A nanobody against a four-helix bundle protein from Flavobacteriales

The starting design is a 122-residue nanobody that sits against the helices of its target, a four-helix bundle protein from Flavobacteriales, using all three CDR loops and part of its framework. Every structure and outcome here comes from a computational prediction, and none from an experiment.

The target, possibly one domain of a longer protein: MSSQIRRSSSSIPTNIAEGSGRNSDKEFNQFLNIALGSACETEYQLILSKDLGYISLDNFNELDKQINHIKSKIYNLKRALSDTL

The starting design: QVQLAESGGGLVQAGGSLRLSCAASGRNYSILIEGWFRQAPGKERDFVAGIIVDVNITYYADSVKGRFTITRDNYKNTLYLQMDSLKPEDTAVYYCKGFLRDLITGRYFRVWGQGTLVTVSS

This is the structural model for those sequences.
Amino acid sequence: MSSQIRRSSSSIPTNIAEGSGRNSDKEFNQFLNIALGSACETEYQLILSKDLGYISLDNFNELDKQINHIKSKIYNLKRALSDTL
Amino acid sequence: QVQLAESGGGLVQAGGSLRLSCAASGRNYSILIEGWFRQAPGKERDFVAGIIVDVNITYYADSVKGRFTITRDNYKNTLYLQMDSLKPEDTAVYYCKGFLRDLITGRYFRVWGQGTLVTVSS
Repeated sequence: MSSQIRRSSSSIPTNIAEGSGRNSDKEFNQFLNIALGSACETEYQLILSKDLGYISLDNFNELDKQINHIKSKIYNLKRALSDTL
Repeated sequence: QVQLAESGGGLVQAGGSLRLSCAASGRNYSILIEGWFRQAPGKERDFVAGIIVDVNITYYADSVKGRFTITRDNYKNTLYLQMDSLKPEDTAVYYCKGFLRDLITGRYFRVWGQGTLVTVSS
């Protein structure tokens, strides 16, 4: 799933983009927010598909396990990125 | 210490293609998020594309979506940016950036590459 974040800001160009990274960290954080939202939407669609009978319970359980692993990873990355600012 | 090294920049005509590489060196780290940024003359550094390495989830800025493809070779520890249908407005210095974890200390840190120049002529 892809999403669109457009950013622009202005500063004096340098070859040394020091460890600030605040603007680039904001872009990483927005990326993670979008990825998490997409994972949640995917899980909703899996639940609906199971409830409507389009996928078996066994297939649903396997896919839901995978999606929850992804969600947990993204959430932990969001915390790590935020906590190290 | 970890270093990121970009290569593959150059001069290309509009409509052309380039592939950038960002090779990561060093030991005892894991790369968690990696991405490409670019800075045109007189402008701020802008996000281009990113990847969440462990789960291989990618994300693109609107201006490059459908034209650029980010991939990663985890064996070679190298990030790529395939740039197709290049436009003069893609002219910039392209940087890779990583959000990493030090496997010895457990601490997180960021690393930038040195940049590689892409010039797209009309």

Residues are numbered sequentially along each chain, not by an antibody scheme. The nanobody's CDR1 rests Leu32 on the target's Leu77, and Ile33 on the target's Phe28 and Leu32. In CDR2, Ile52 and Tyr59 gather around the target's Phe31, Val55 meets its Ile70 and Lys73, and Asp54 forms a salt bridge with that lysine.

From CDR3, Phe99 and Tyr108 cover the target's Ala80 and its neighbors, while Lys97 and Arg110 pair with the target's Asp25. The framework residues Phe37, Phe47 and Trp112 lie along the target's stretch from Ser24 to Phe28. Each mutant carries one swap in the nanobody and is compared with the running best, initially this design.

Q: What happens when Tyr59, in CDR2, is changed to Ser?

A: The result is a large predicted loss, and the swap is dropped. The tyrosine lies against the target's Phe31 and Ile34, whereas the serine mutant cannot be placed on the target with any confidence. Serine is probably too small to cover these hydrophobic side chains, though without a reliable pose the details are unknown.

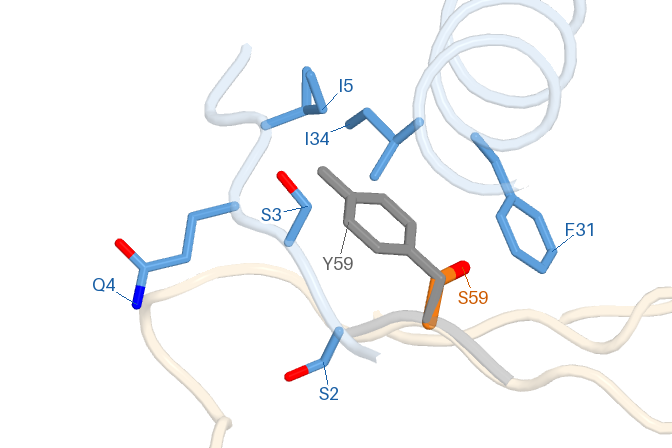
Tyr59 to Ser, overlaid on the earlier design's pose near the target's Phe31 and Ile34, with the old side chain gray, the new one orange and target residues blue. Throughout, dashed lines are the polar contacts of just the one model drawn; the text goes by what most predictions agree on, which may be fewer bonds.

Q: How does Ile33 to Asp, in CDR1, fare?

A: It ranks about level with the starting design, which remains the running best. Isoleucine contacts the target's Phe28 and Leu32, and aspartate keeps only Phe28. The nanobody shifts, so that its Ile52 trades the target's Leu32 for Leu77, its Tyr59 trades Ile34 for Phe28, and its Phe99 reaches Thr84, while its Phe37 leaves Phe28. A charge beside hydrophobic residues is usually costly, so the new contacts may be compensating.

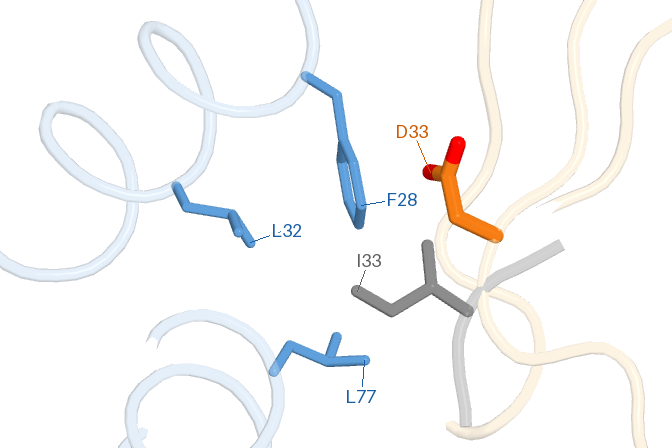
Ile33 to Asp, with the target's Phe28, Leu32 and Leu77.

Q: What does Phe99 to Met do in CDR3?

A: The calculation disfavors it, so Phe99 stays. The ring touches the target's Phe28, Ala80 and Leu81, and methionine exchanges Ala80 for Leu77. As the pose moves, some contacts form elsewhere, but the nanobody's Phe47 leaves the target's Glu27 and its Val55 leaves Ile70 and Lys73. A flat, rigid ring may seat the nanobody better than a flexible chain of similar hydrophobicity.

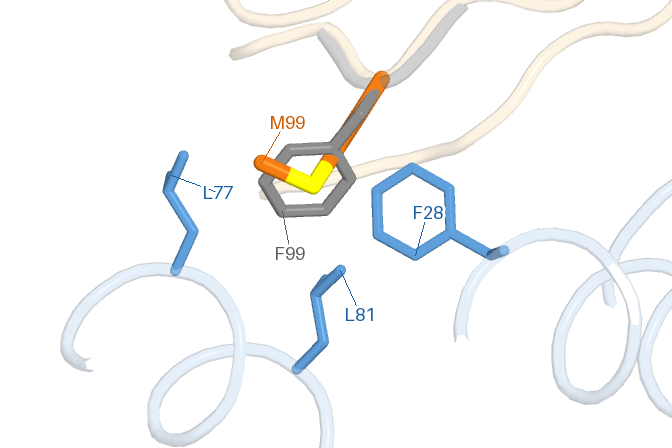
Phe99 to Met beside the target's Phe28, Leu77 and Leu81, with the old binder overlaid on the new pose.

Q: And Asp54 to Glu, in CDR2?

A: This is a predicted gain, and the mutant becomes the running best. Both acids lie against the target's Lys73 and form a salt bridge with it, although the pose shifts. Glutamate is longer by one methylene group, which may let the charges meet in a more comfortable geometry.

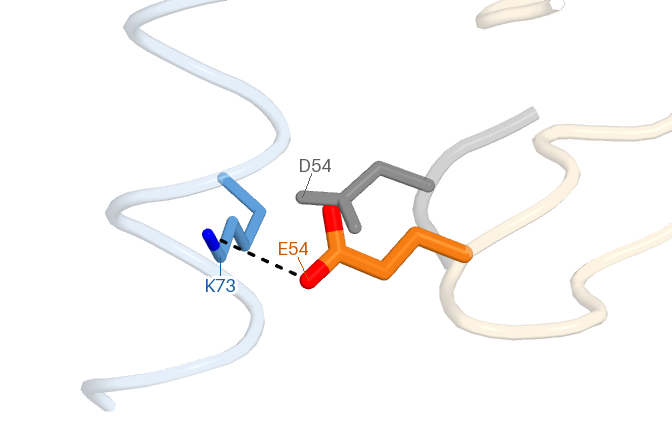
Asp54 to Glu, with the target's Lys73.

Q: With Glu54 in place, what comes of Tyr59 to His?

A: The mutant is superior by the score, so His59 joins Glu54 in the running best. Histidine covers the target's Phe31 and Ile34 just as tyrosine does, and the contacts alone do not explain the gain. A smaller ring that is still flat and partly polar may simply fit this spot more easily.

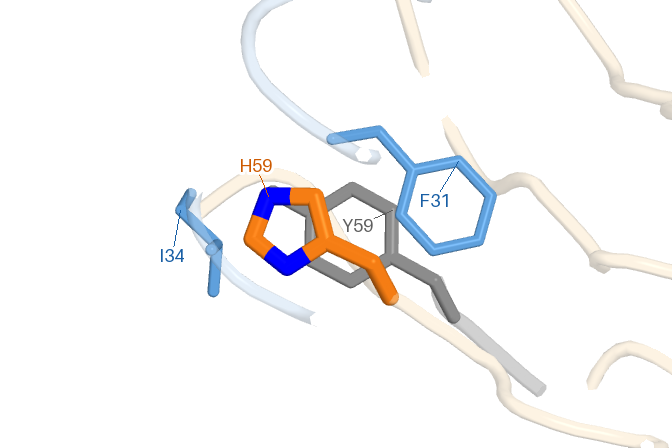
Tyr59 to His, with the target's Phe31 and Ile34.

Q: What is the effect of Ile31 to Thr, in CDR1?

A: The ranking is essentially unchanged, and Ile31 stays. Neither side chain makes a lasting contact with the target, so exchanging a hydrophobic group for a polar one here probably leaves the interface alone.

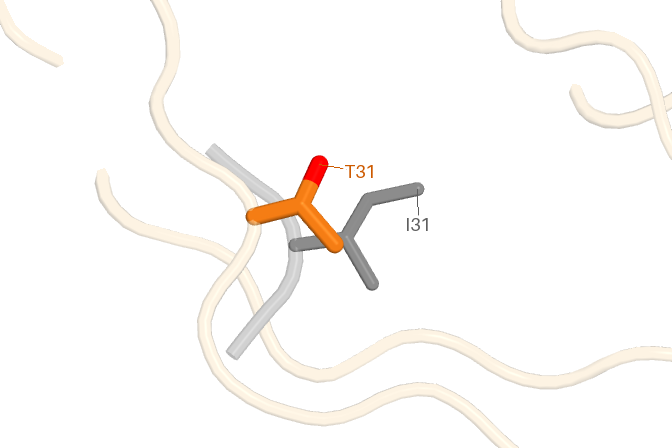
Ile31 to Thr, with no target residue near enough to be drawn.

Q: How does Tyr108 to Trp, in CDR3, compare with the running best?

A: It ranks far lower and is discarded. Tryptophan rests on the target's Ala80 and Thr84, as tyrosine does, and the only contact lost is between the nanobody's Val55 and the target's Lys73. That hardly accounts for so large a drop. The double ring may be too bulky to lie here without disturbing the rest of the fit.

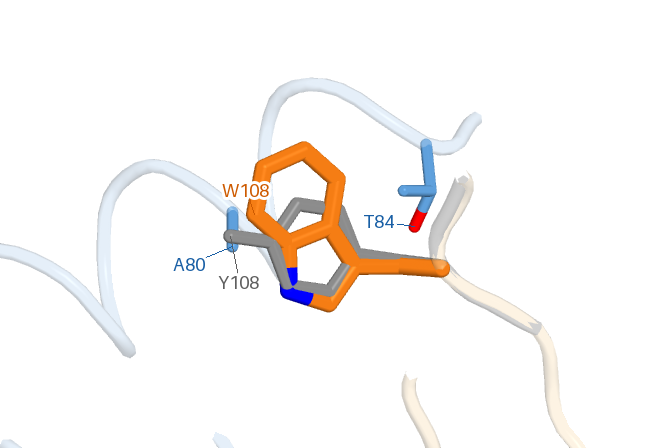
Tyr108 to Trp beside the target's Ala80 and Thr84, with the old binder overlaid on the new pose.

Q: What follows from His59 to Ser?

A: The calculation strongly disfavors it, and His59 is retained. Serine still reaches the target's Phe31 but gives up Ile34. In the shifted pose, the nanobody's Phe99 comes off the target's Phe28, while its Ile33 picks up Leu77. Serine has now fared badly against both tyrosine and histidine, which suggests that this position needs enough side chain to span Phe31 and Ile34.

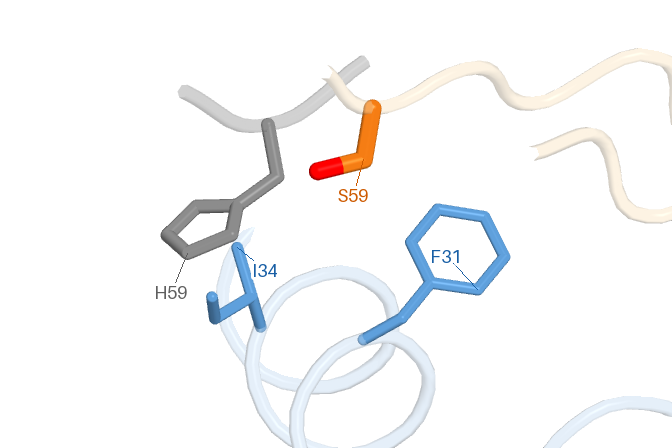
His59 to Ser, with the target's Phe31 and Ile34.

Q: What if Glu54 is changed to Asn?

A: The swap brings a predicted loss, so Glu54 stays. The salt bridge with the target's Lys73 disappears, the pose moves, and asparagine only grazes the target's Lys73 and Leu77. Being both neutral and shorter, it gives up charge and reach together, and either could contribute to the loss.

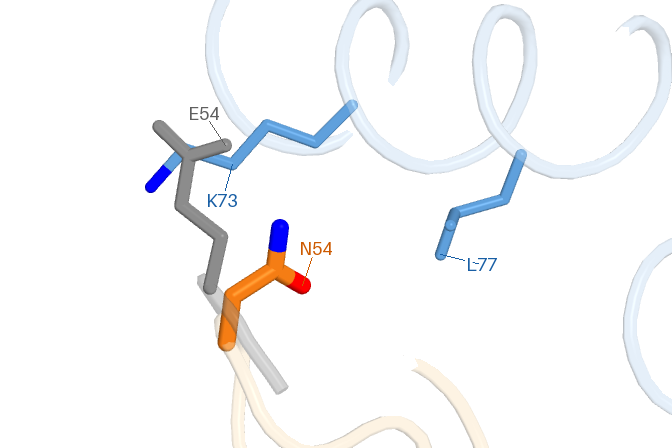
Glu54 to Asn, with the target's Lys73 and Leu77.

Q: How does Ile33 to Ala turn out?

A: It is far inferior by the score and is not kept. In the running best, Ile33 touches the target's Phe28, Phe31 and Leu32, but alanine reaches only Phe28. The pose shifts, the nanobody's Phe37 and Phe99 both leave the target's Phe28, with Phe99 moving to Leu77, and its Arg110 no longer packs against Thr84.

A lone methyl group probably leaves too much space unfilled. Aspartate also reached only Phe28 yet was tolerated, perhaps because it is larger, or because it was tried in the starting design and settled differently.

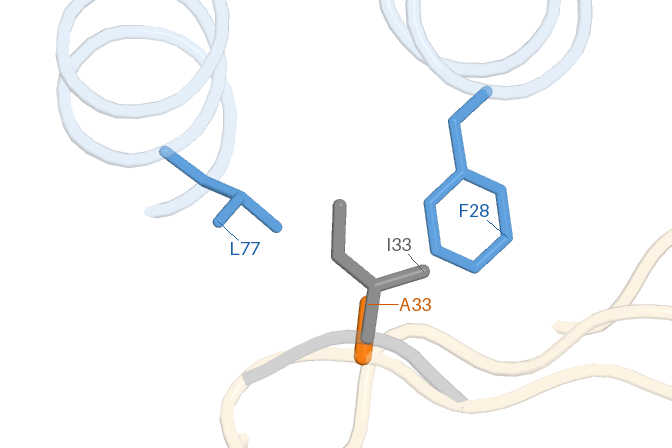
Ile33 to Ala beside the target's Phe28 and Leu77, with the old binder overlaid on the new pose.

Q: What does the calculation make of Asp102 to Asn, in CDR3?

A: It finds no real difference, and the running best keeps Asp102. The pose shifts, but neither residue holds a consistent contact with the target. Unlike Glu54, this acid has no steady partner across the interface, which probably explains why its charge is dispensable.

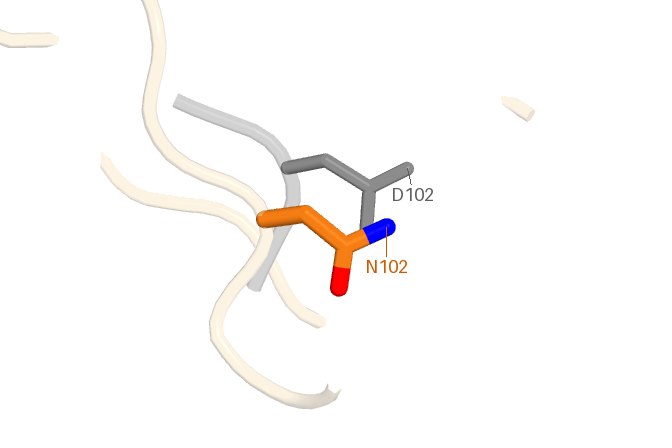
Asp102 to Asn, with no target residue near enough to be drawn.

Q: Where does Ile33 to Leu rank?

A: It ranks higher, and the running best now carries Leu33, Glu54 and His59. Leucine meets the same target residues as isoleucine, namely Phe28, Phe31 and Leu32, while the nanobody's Phe99 moves from the target's Phe28 to Leu77. The two side chains are equal in size, so the gain plausibly comes from shape. Leucine branches farther from the backbone and may nestle better among the rings.

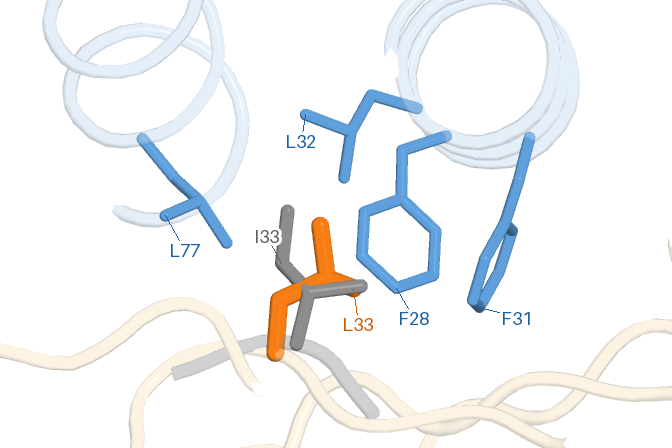
Ile33 to Leu, with the target's Phe28, Phe31, Leu32 and Leu77.

Q: What is the outcome of His59 to Phe?

A: A large predicted loss results, and His59 stays. Phenylalanine keeps the target's Phe31 and Ile34 and adds Ala35. However, the pose shifts, and although the nanobody's Val55 gains the target's Ile70, its Leu33 and Ile52 both lose Phe31.

The added contact may therefore come at the expense of neighboring ones. Size alone is an unlikely cause, since the larger tyrosine gave a workable pose in earlier designs. Tyrosine and histidine both have a polar group on the ring, which may matter, although no hydrogen bond to the target is seen from either.

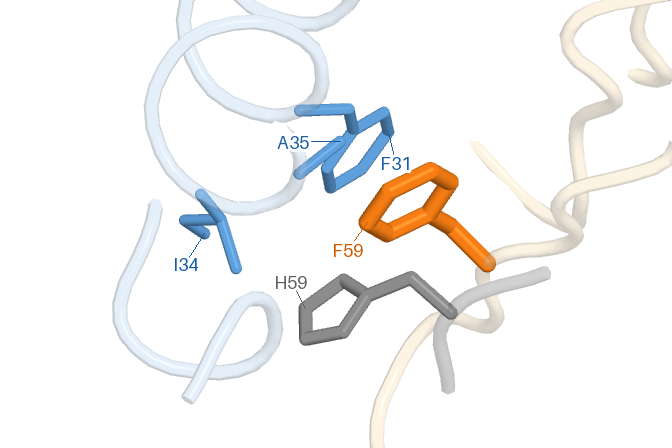
His59 to Phe, with the target's Phe31, Ile34 and Ala35.

Q: How does Ile57 to Phe, in CDR2, perform?

A: The mutant is inferior by the score and is set aside. Isoleucine only brushes the target's Phe31, Ala35, Ile70 and Ile74, whereas phenylalanine lies firmly against its Phe31, Ala35 and Ser38. Meanwhile the nanobody's Val55 moves from the target's Lys73 to Ile70. The ring may crowd CDR2 out of its preferred position, costing more than the added packing returns.

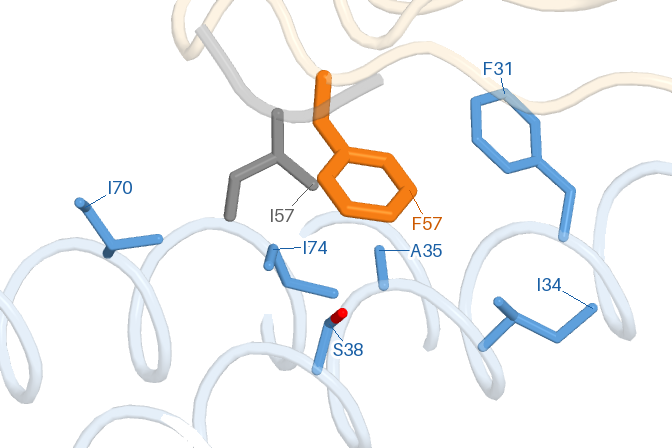
Ile57 to Phe, with the target's Phe31, Ala35, Ser38, Ile70 and Ile74.

Q: What about Thr58 to Val, also in CDR2?

A: The calculation favors neither, so Thr58 remains. The two side chains have nearly the same shape, and each makes only glancing contact with the target's Phe31. The threonine hydroxyl seems to contribute little to the interface.

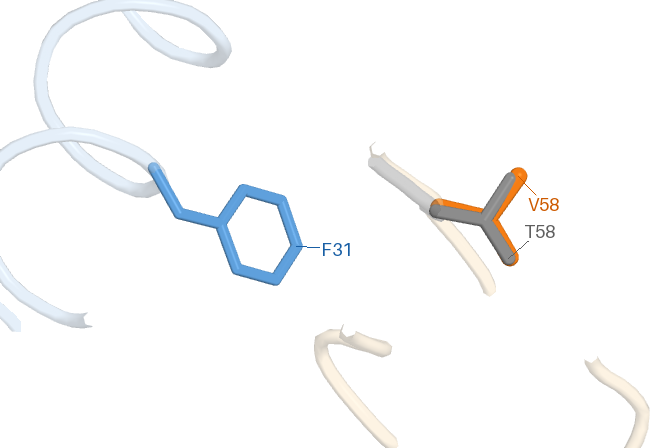
Thr58 to Val, with the target's Phe31.

Q: What happens with Tyr108 to Phe?

A: The two rank about the same, and Tyr108 is kept. Phenylalanine lies on the target's Ala80 and Thr84 just as tyrosine does. Together with the tryptophan result, this suggests that a single ring suits the site and that the hydroxyl is optional.

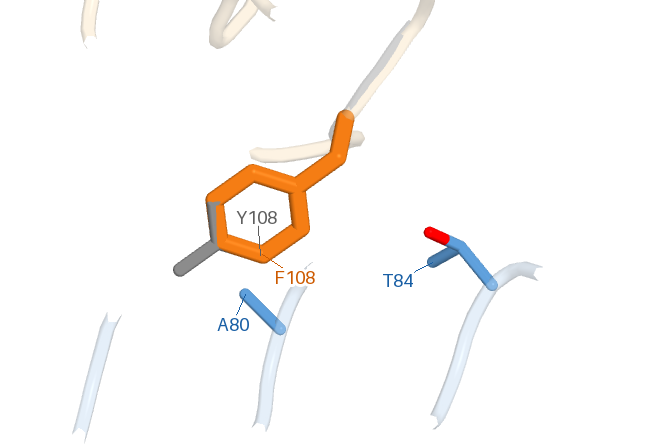
Tyr108 to Phe, with the target's Ala80 and Thr84.

The best design overall carries Ile33 to Leu, Asp54 to Glu and Tyr59 to His. It ranks far higher than the starting design, and its interface is predicted with confidence.

Its sequence: QVQLAESGGGLVQAGGSLRLSCAASGRNYSILLEGWFRQAPGKERDFVAGIIVEVNITHYADSVKGRFTITRDNYKNTLYLQMDSLKPEDTAVYYCKGFLRDLITGRYFRVWGQGTLVTVSS

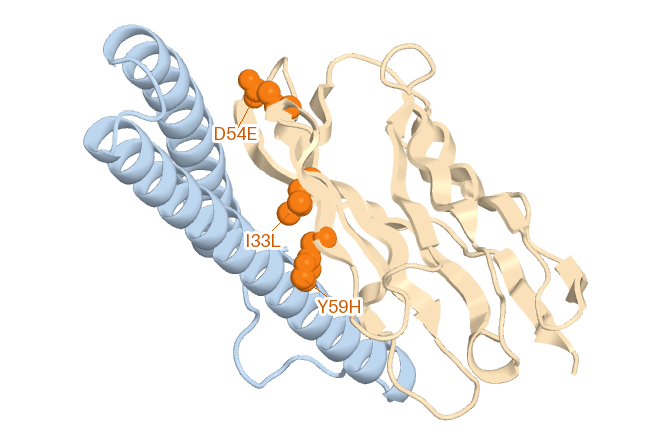
The final complex, with the target pale blue, the nanobody pale orange and the side chains at the swapped positions 33, 54 and 59 as orange spheres.

The predictions favor a binder that closely covers the target's hydrophobic patch of Phe28, Phe31, Leu32 and Ile34. Of the residues tried, leucine does best at nanobody position 33 and histidine at 59, while Ile52 packs alongside. The target's Lys73 is best met by an acid at 54, preferably glutamate. Over the target's Leu77, Ala80, Leu81 and Thr84, the calculation prefers phenylalanine to methionine at 99 and accepts tyrosine or phenylalanine at 108.

The nanobody's Lys97 and Arg110 form salt bridges with the target's Asp25 in both the starting and final models, and its Phe37, Phe47 and Trp112 continue to pack along the stretch from Ser24 to Phe28. None of these was varied, so their importance is inferred from contacts alone. Nanobody positions 31, 58 and 102 touch the target little and tolerate the swaps tried.

The predictions argue against shrinking the nanobody's position 33 to alanine or 59 to serine, and against asparagine at 54. They also disfavor phenylalanine at 57 or 59 and tryptophan at 108, even though these rings keep or add local contacts. On this target, the predicted gains come from modest changes in length and shape at positions that already touch it.